# Tuning a nanobody against a reactive intermediate/imine deaminase

The surface this nanobody covers is mostly loop: an extended stretch near the target's N-terminus, rich in aliphatic side chains, and neighboring loops that mix greasy and polar groups, with a helix at the edge. It belongs to a reactive intermediate/imine deaminase from Bacteroidota.

Target sequence: MQAQEKTEVTLPLSSSLKVGDLLFISGQIGIHPKTSQLSNSSFEEESKQVMENLKNELKKHNLTMEDLVSTTIYLKDMKQYDELNKVYSNYFMNTFPTRTCIAIQELPAKASVEISAIAHFKNNK

Starting nanobody: EVQLVESGGGLVQPGGSLRLSCAASGFNIGDGYAIGWVRRAPGKGEELVAYIITLLELTWYADSVKGRFTISADISKNTAYLQMNSLRVEDTAVYYCARFRGPYGGDNSLDYWGQGTLVTVSS

Co-folded model of the target and the binder:
Amino acid sequence: MQAQEKTEVTLPLSSSLKVGDLLFISGQIGIHPKTSQLSNSSFEEESKQVMENLKNELKKHNLTMEDLVSTTIYLKDMKQYDELNKVYSNYFMNTFPTRTCIAIQELPAKASVEISAIAHFKNNK
Amino acid sequence: EVQLVESGGGLVQPGGSLRLSCAASGFNIGDGYAIGWVRRAPGKGEELVAYIITLLELTWYADSVKGRFTISADISKNTAYLQMNSLRVEDTAVYYCARFRGPYGGDNSLDYWGQGTLVTVSS
Repeated sequence: MQAQEKTEVTLPLSSSLKVGDLLFISGQIGIHPKTSQLSNSSFEEESKQVMENLKNELKKHNLTMEDLVSTTIYLKDMKQYDELNKVYSNYFMNTFPTRTCIAIQELPAKASVEISAIAHFKNNK
Repeated sequence: EVQLVESGGGLVQPGGSLRLSCAASGFNIGDGYAIGWVRRAPGKGEELVAYIITLLELTWYADSVKGRFTISADISKNTAYLQMNSLRVEDTAVYYCARFRGPYGGDNSLDYWGQGTLVTVSS
């Protein structure tokens, strides 16, 4: 008998979904997982939080950033492209996934950057 | 300490209306959490009825209540509301306000809920 009844009710949303050997990862924005607030003290900090959120989603599936095969980057302002690249590049050691980067008018929570991705499960482990 | 306190339940005739309130404390409903309503009818399991994530301006409704129920929030009062119109006998349930870890950085799981408020729809 639990002190707090465990329920199976969850939000009807998928942060990621495995289909065959691929993991489809919903767009990540720079909301900090502990505070639930956008980490927007600077574009650099916001971008780091996006990459950390992506990395953490992969970790839930025993994957790393090296398992990414594709990323799609949505920027509010293309003037931030070079600063994004500096942050982004630090998260890859050997190979980079394929990438699309476009500018858009608006993102949720007034975010400046969002990244969605696809990863691959090697050897079906 | 996170707390959610429901109010506004009662007895109402079919076709009537009620407004449920969920006063939150220990966190800001303006953050990336989802605040939702889960109902438990006699002899039935739990059903997520609606949720709102104010930070994302996102609302969602179960098909069973679309067009009849409206969820909203007042960040300044740290309170969420469920307006229930065109009530039916099958809406009879205990309604729980619940907090969910949202889709960003969370796992969409329910982590806190209140004691519930009874809604009875009967002629």

All structures here, and all verdicts on whether binding rises, falls or holds, are computed rather than measured. Numbering runs sequentially along each chain, without an antibody scheme. Each candidate is built on the incumbent, the best design so far, and replaces it only by improving on it.

## Candidate 1: Asp31→Gly/Leu110→Trp

Does Asp31→Gly/Leu110→Trp give the target a stronger partner than the incumbent?

Result: No, a far weaker one is predicted. In the incumbent, Asp31 of CDR1 hydrogen-bonds to target Gln37, and Leu110 of CDR3 rests against target Thr7. The candidate has no reliable placement on the target, and this pairing cannot separate the two effects.

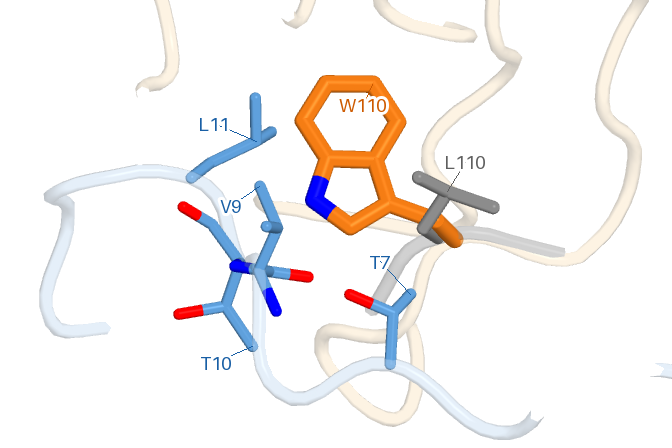
Leu110→Trp overlaid on the incumbent's pose, with the old side chain gray, the new one orange and target Thr7 and Val9 to Leu11 blue. Each close-up shows one of several predicted models, with close polar atoms joined by dashes; the text goes by what most predictions agree on, which may be fewer bonds.

## Candidate 2: Ala34→Leu/Leu55→Phe

Is the nanobody a worse binder after Ala34→Leu/Leu55→Phe?

Result: Yes, it is predicted to bind far worse. CDR1's Ala34 meets target Leu11, while CDR2's Leu55 meets target Ile31 and Ala109. Both replacements are hydrophobic but larger, so either might crowd its neighbors.

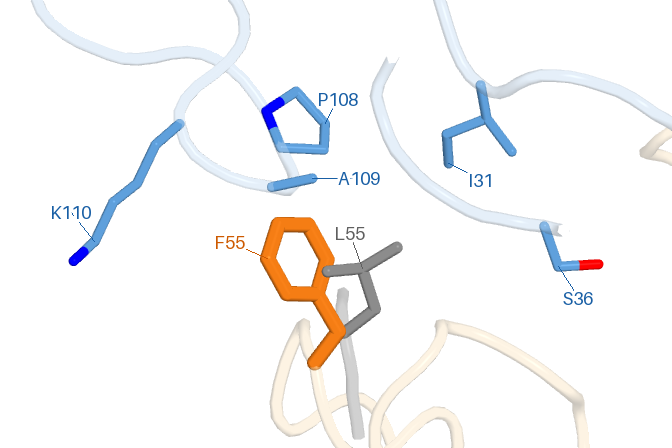
Leu55→Phe overlaid on the incumbent's pose, near target Ile31, Pro108 and Ala109.

## Candidate 3: Leu110→Trp

True or false: Leu110→Trp alone costs the nanobody some binding?

Result: True, much of the predicted binding is lost. No convincing complex emerges even with binder Asp31 intact. The space beside target Thr7 may fit leucine better than a broad, rigid indole.

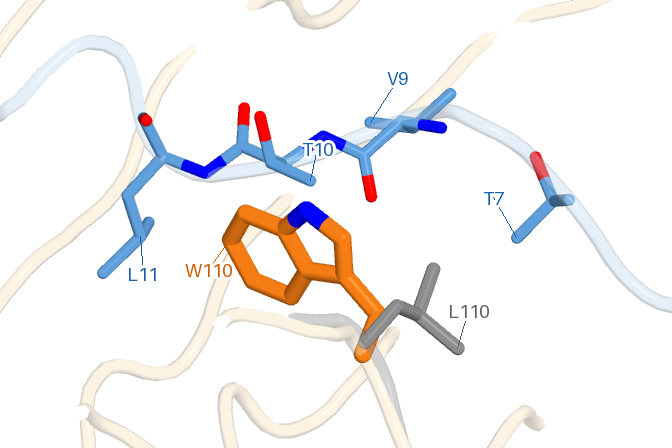
Leu110→Trp overlaid on the incumbent's pose, near target Thr7 and Val9.

## Candidate 4: Phe100→Tyr/Gly106→Ser/Ser109→Thr

Is binding worse or better with Phe100→Tyr/Gly106→Ser/Ser109→Thr?

Result: Much worse, as modelled. In the incumbent's CDR3, Phe100 lies across target Val9, Thr10 and Leu11, Gly106 hydrogen-bonds through its backbone to target Lys60, and Ser109 grazes target Thr10. A buried hydroxyl or a stiffer loop could be responsible.

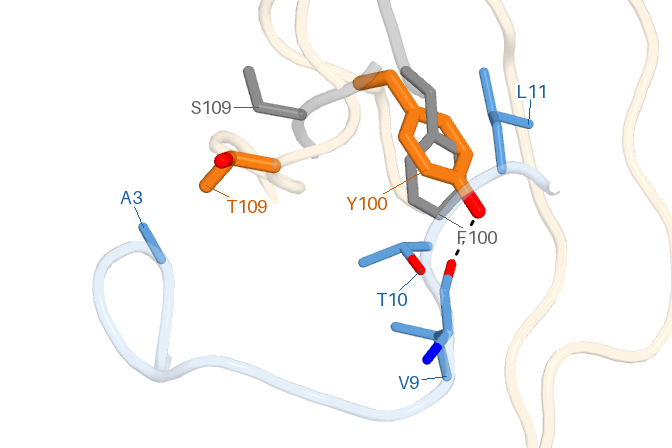
Phe100→Tyr and Ser109→Thr beside target Val9, Thr10 and Leu11.

## Candidate 5: Tyr51→Arg

Would Tyr51→Arg make a stronger partner for the target?

Result: No, a much weaker one is expected. Tyr51 in CDR2 sits against target Leu11, Pro12 and Leu13. Arginine trades that aromatic face for a flexible, charged side chain, probably a poor match for such a nonpolar patch.

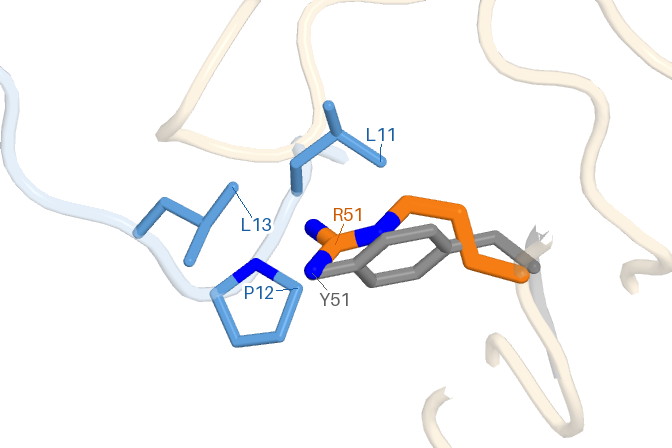
Tyr51→Arg overlaid on the incumbent's pose, with target Leu11, Pro12 and Leu13.

## Candidate 6: Gly102→Tyr

Does Gly102→Tyr leave a worse binder than the incumbent?

Result: Yes, computed binding is far worse. Gly102 in CDR3 only brushes target Leu11, and the tyrosine version has no dependable bound structure. So faint a contact does not explain the loss.

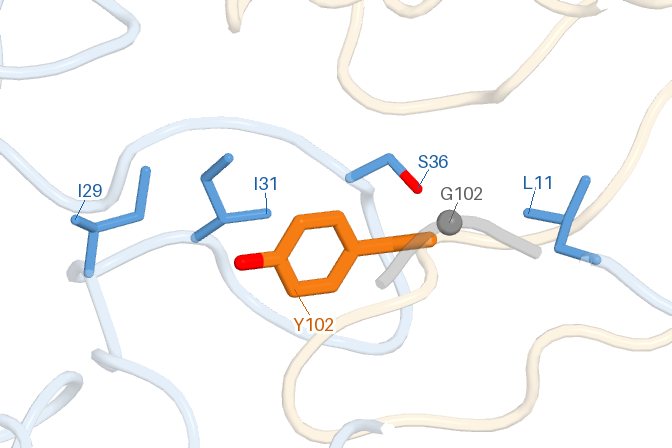
Gly102→Tyr among target Leu11, Ile29, Ile31 and Ser36.

## Candidate 7: Tyr51→His/Leu55→Val/Leu110→Phe

True or false: Tyr51→His/Leu55→Val/Leu110→Phe sacrifices some binding?

Result: True, predicted binding falls steeply. The binder's ring against target Leu11 to Leu13 becomes smaller and more polar, its leucine by target Ile31 and Ala109 shortens, and its leucine by target Thr7 turns aromatic. Any of these could spoil the fit.

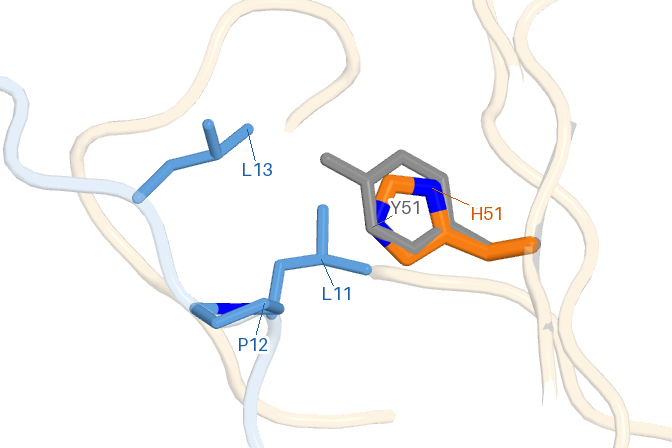
Tyr51→His overlaid on the incumbent's pose, beside target Leu11, Pro12 and Leu13.

## Candidate 8: Gly102→Thr

Does binding get worse or better with Gly102→Thr?

Result: Neither; the prediction is about the same. Where the binder's glycine skims target Leu11, threonine settles against target Pro33. There appears to be room for this side chain, but the contact brings no clear benefit, so the starting design remains the incumbent.

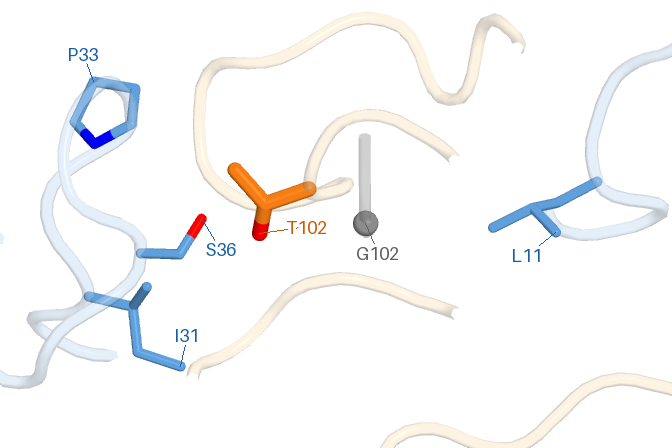
Gly102→Thr with target Leu11, Ile31, Pro33 and Ser36.

## Candidate 9: Gly32→Ile

Does the target gain a stronger partner from Gly32→Ile?

Result: No, the modelled partner is far weaker. Gly32 in CDR1 forms a backbone-to-backbone hydrogen bond with target Ser36. A bulky, branched residue may prevent the close approach or backbone shape that this bond needs.

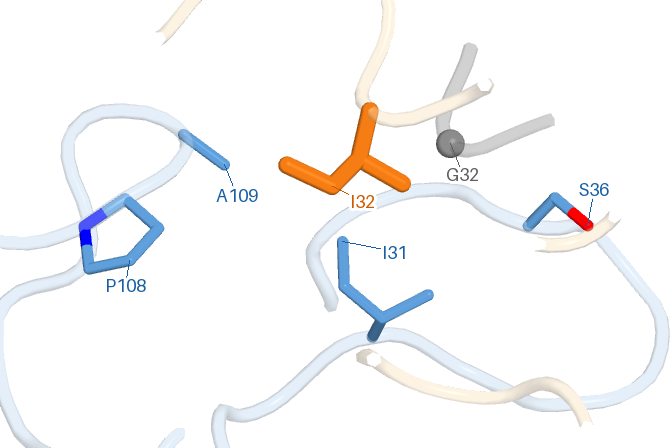
Gly32→Ile near target Ile31, Ser36, Pro108 and Ala109.

## Candidate 10: Phe100→Met

Does the nanobody bind worse after Phe100→Met?

Result: Yes, far worse by prediction. Methionine is also hydrophobic, yet no trustworthy complex forms. This suggests that target Val9, Thr10 and Leu11 favor the flat, rigid shape of phenylalanine as well as its greasiness.

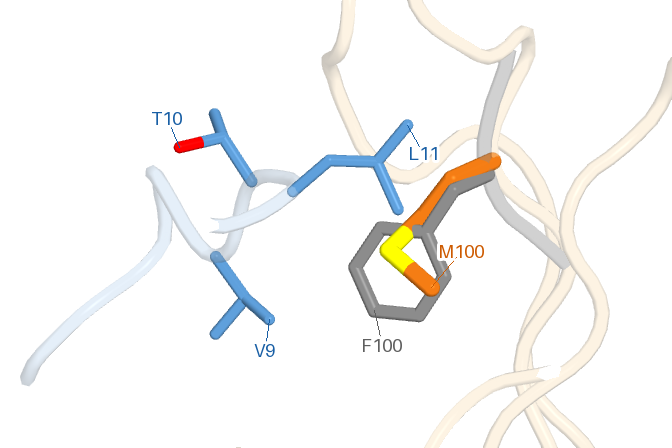
Phe100→Met beside target Val9, Thr10 and Leu11.

## Candidate 11: Asp31→Gly/Ser109→Gly/Leu110→Val

True or false: Asp31→Gly/Ser109→Gly/Leu110→Val weakens binding?

Result: True, and the computed loss is large. The substitutions trim side chains facing target Ser36 and Gln37, Thr10, and Thr7, respectively. Lost packing and floppier loops are both plausible causes.

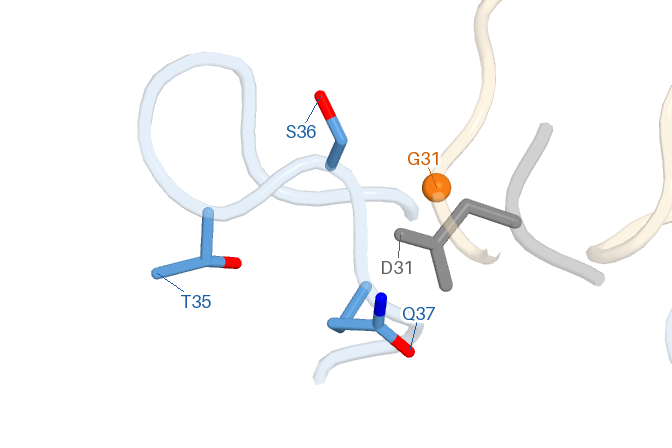
Asp31→Gly next to target Thr35, Ser36 and Gln37.

## Candidate 12: Tyr104→Lys

Is binding worse or better with Tyr104→Lys?

Result: Far worse, as predicted. Tyr104 in CDR3 leans on target Gln28, Ile29 and Ile31. Slender, charged lysine is unlikely to cover those isoleucines as a ring does.

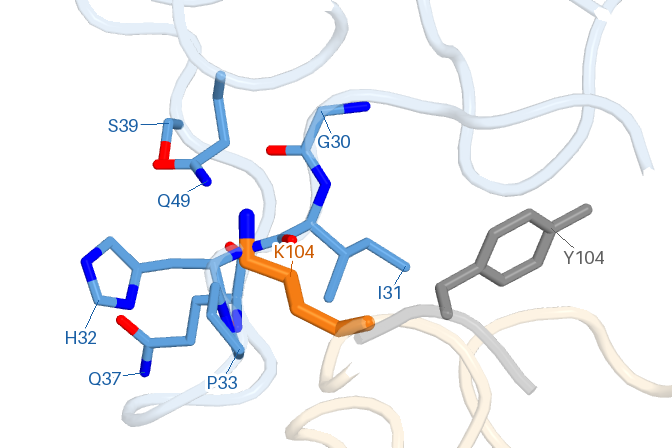
Tyr104→Lys overlaid on the incumbent's pose, near target Gly30, Ile31, His32 and Pro33.

## Candidate 13: Tyr33→Asp

Does Tyr33→Asp offer the target a stronger partner?

Result: Yes, a stronger one is predicted, and it becomes the incumbent. Tyr33 in CDR1 simply rests on target Ser36, whereas aspartate hydrogen-bonds to it. A short hydrogen-bond acceptor probably suits this small polar residue better than a large ring.

The change spreads. Binder Arg101 also bonds to target Ser36, and binder Leu56 now meets target Pro108 and Ala109. Binder Asp31 loses its packing against target Gln37, and binder Gly106 its bond to target Lys60.

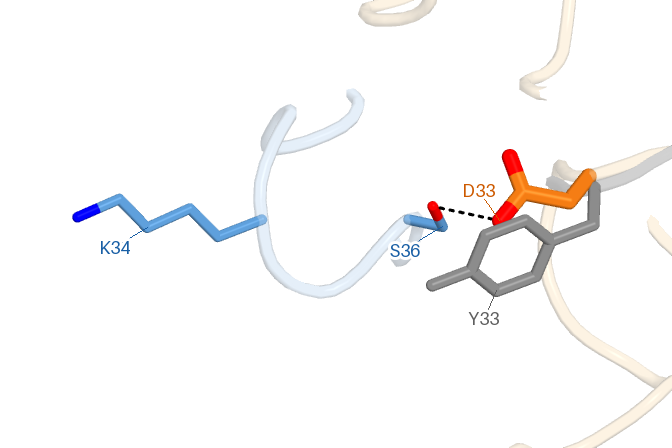
Tyr33→Asp beside target Lys34 and Ser36.

## Candidate 14: Phe100→Tyr/Asn108→Asp

Is the nanobody worse than the new incumbent after Phe100→Tyr/Asn108→Asp?

Result: Yes, it is expected to bind far worse. CDR3's Asn108 pairs backbones with target Leu11 and hydrogen-bonds to the backbone of target Leu13. Aspartate removes a side-chain donor and adds charge, while tyrosine brings a hydroxyl toward target Val9 to Leu11. Either could be costly.

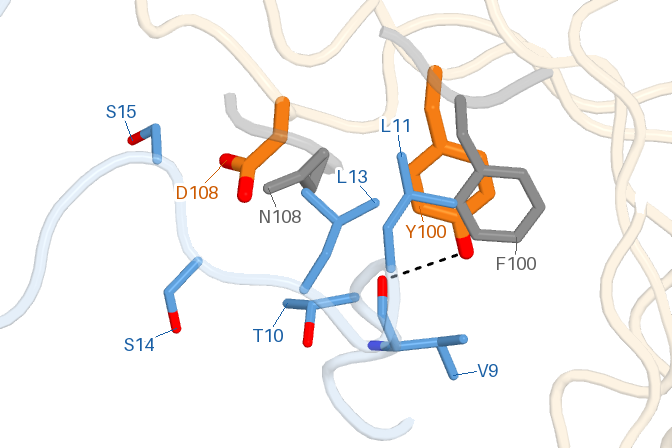
Phe100→Tyr and Asn108→Asp with target Val9, Thr10, Leu11 and Leu13.

## Candidate 15: Asn28→Ser/Leu58→Glu/Gly105→Ser

True or false: Asn28→Ser/Leu58→Glu/Gly105→Ser costs some binding?

Result: False; predicted binding improves, and all three substitutions carry forward. CDR3's Gly105 hardly reaches target Ile31 and Pro33, but serine nestles against target Ser36. Binder positions 28 in CDR1 and 58 in CDR2 make no lasting target contact before or after. The new packing may help, though nothing isolates its contribution.

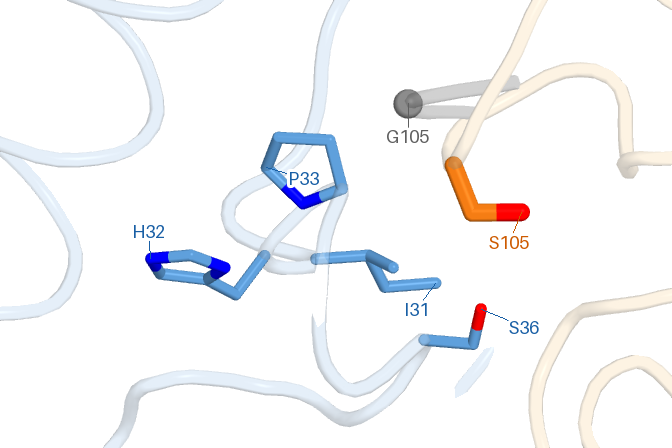
Gly105→Ser near target Ile31, His32, Pro33 and Ser36.

## Candidate 16: Glu58→Asn/Phe100→Tyr

Does Glu58→Asn/Phe100→Tyr make binding worse or better?

Result: Much worse, as computed. Binder Glu58 has no stable target contact, so suspicion falls on the hydroxyl added near target Val9 to Leu11. Every candidate with Tyr100 fares badly, although none tests it alone.

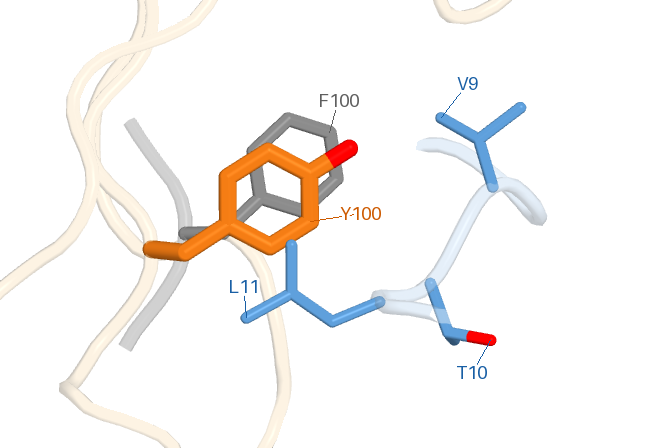
Phe100→Tyr beside target Val9, Thr10 and Leu11.

## Candidate 17: Asp31→Gly/Gly102→Tyr

Does Asp31→Gly/Gly102→Tyr give the target a stronger partner than the incumbent?

Result: Yes, the modelled partner is stronger, and both substitutions stay. Binder position 31 goes from packing against target Ser36 to grazing it and Gln37. Position 102 trades a glancing touch on target Leu11 for a ring against target Ile31.

Binder Arg101 gains a hydrogen bond to the backbone of target Lys34, and framework Glu46 and Leu48 pick up target Val9 and Leu11. Binder Ala34, Leu56 and Tyr104 let go of target Leu11, Ala109 and Ile29, respectively.

Gly102→Tyr alone is very damaging in the starting design, so context matters. Gly31 or the substitutions adopted earlier may let the loops accommodate the ring.

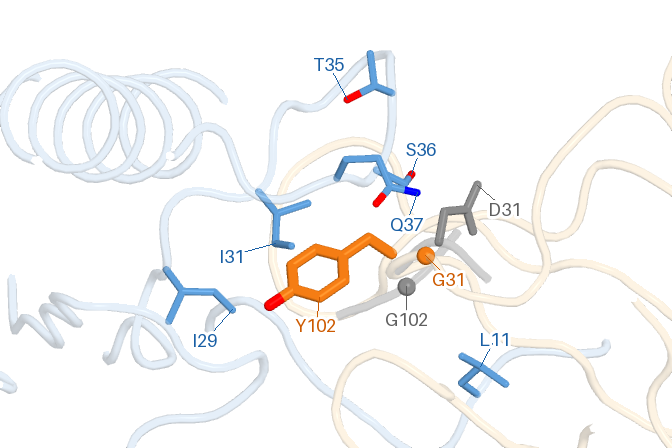
Asp31→Gly and Gly102→Tyr among target Leu11, Ile31, Ser36 and Gln37.

## The overall best design

Candidate 17 is the best, carrying Asn28→Ser/Asp31→Gly/Tyr33→Asp/Leu58→Glu/Gly102→Tyr/Gly105→Ser. It is predicted to bind far better than the starting nanobody, with moderate confidence in the modelled interface.

Final nanobody: EVQLVESGGGLVQPGGSLRLSCAASGFSIGGGDAIGWVRRAPGKGEELVAYIITLLEETWYADSVKGRFTISADISKNTAYLQMNSLRVEDTAVYYCARFRYPYSGDNSLDYWGQGTLVTVSS

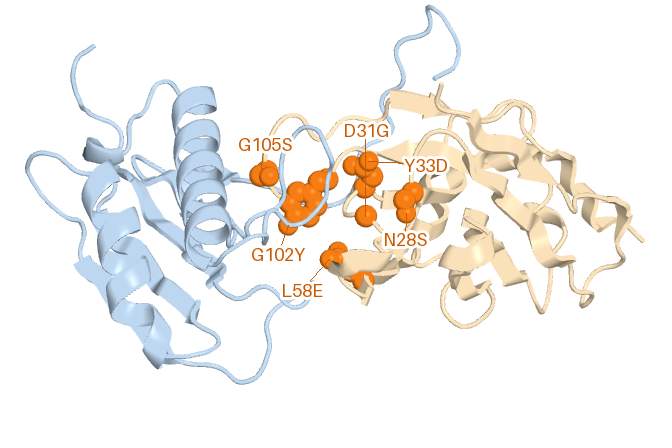
The whole final complex, with the target pale blue, the binder pale orange and side chains that differ from the start as orange spheres.

## What this target wants from a binder

The predictions favor a fitted, mostly hydrophobic cradle for the target's Thr7 to Leu13 stretch. On the binder, that means phenylalanine at 100, tyrosine at 51 and leucine at 110, supported by Val38, Glu46, Leu48, Trp60 and Trp113, which go untested. Tyr104 is also worth keeping, and ends up against target Leu13 with a backbone hydrogen bond to target Gln28.

Around target Ser36, they favor hydrogen bonds from the binder's Gly32 backbone, Asp33 and Arg101. Binder Ser105 against that serine and Tyr102 against target Ile31 are supported only alongside their companion substitutions.

They argue against a positive charge in place of the binder's rings at 51 and 104, extra bulk at 32 or 110, and methionine or probably tyrosine at 100. As position 102 shows, each such verdict belongs to the design in which it is tested.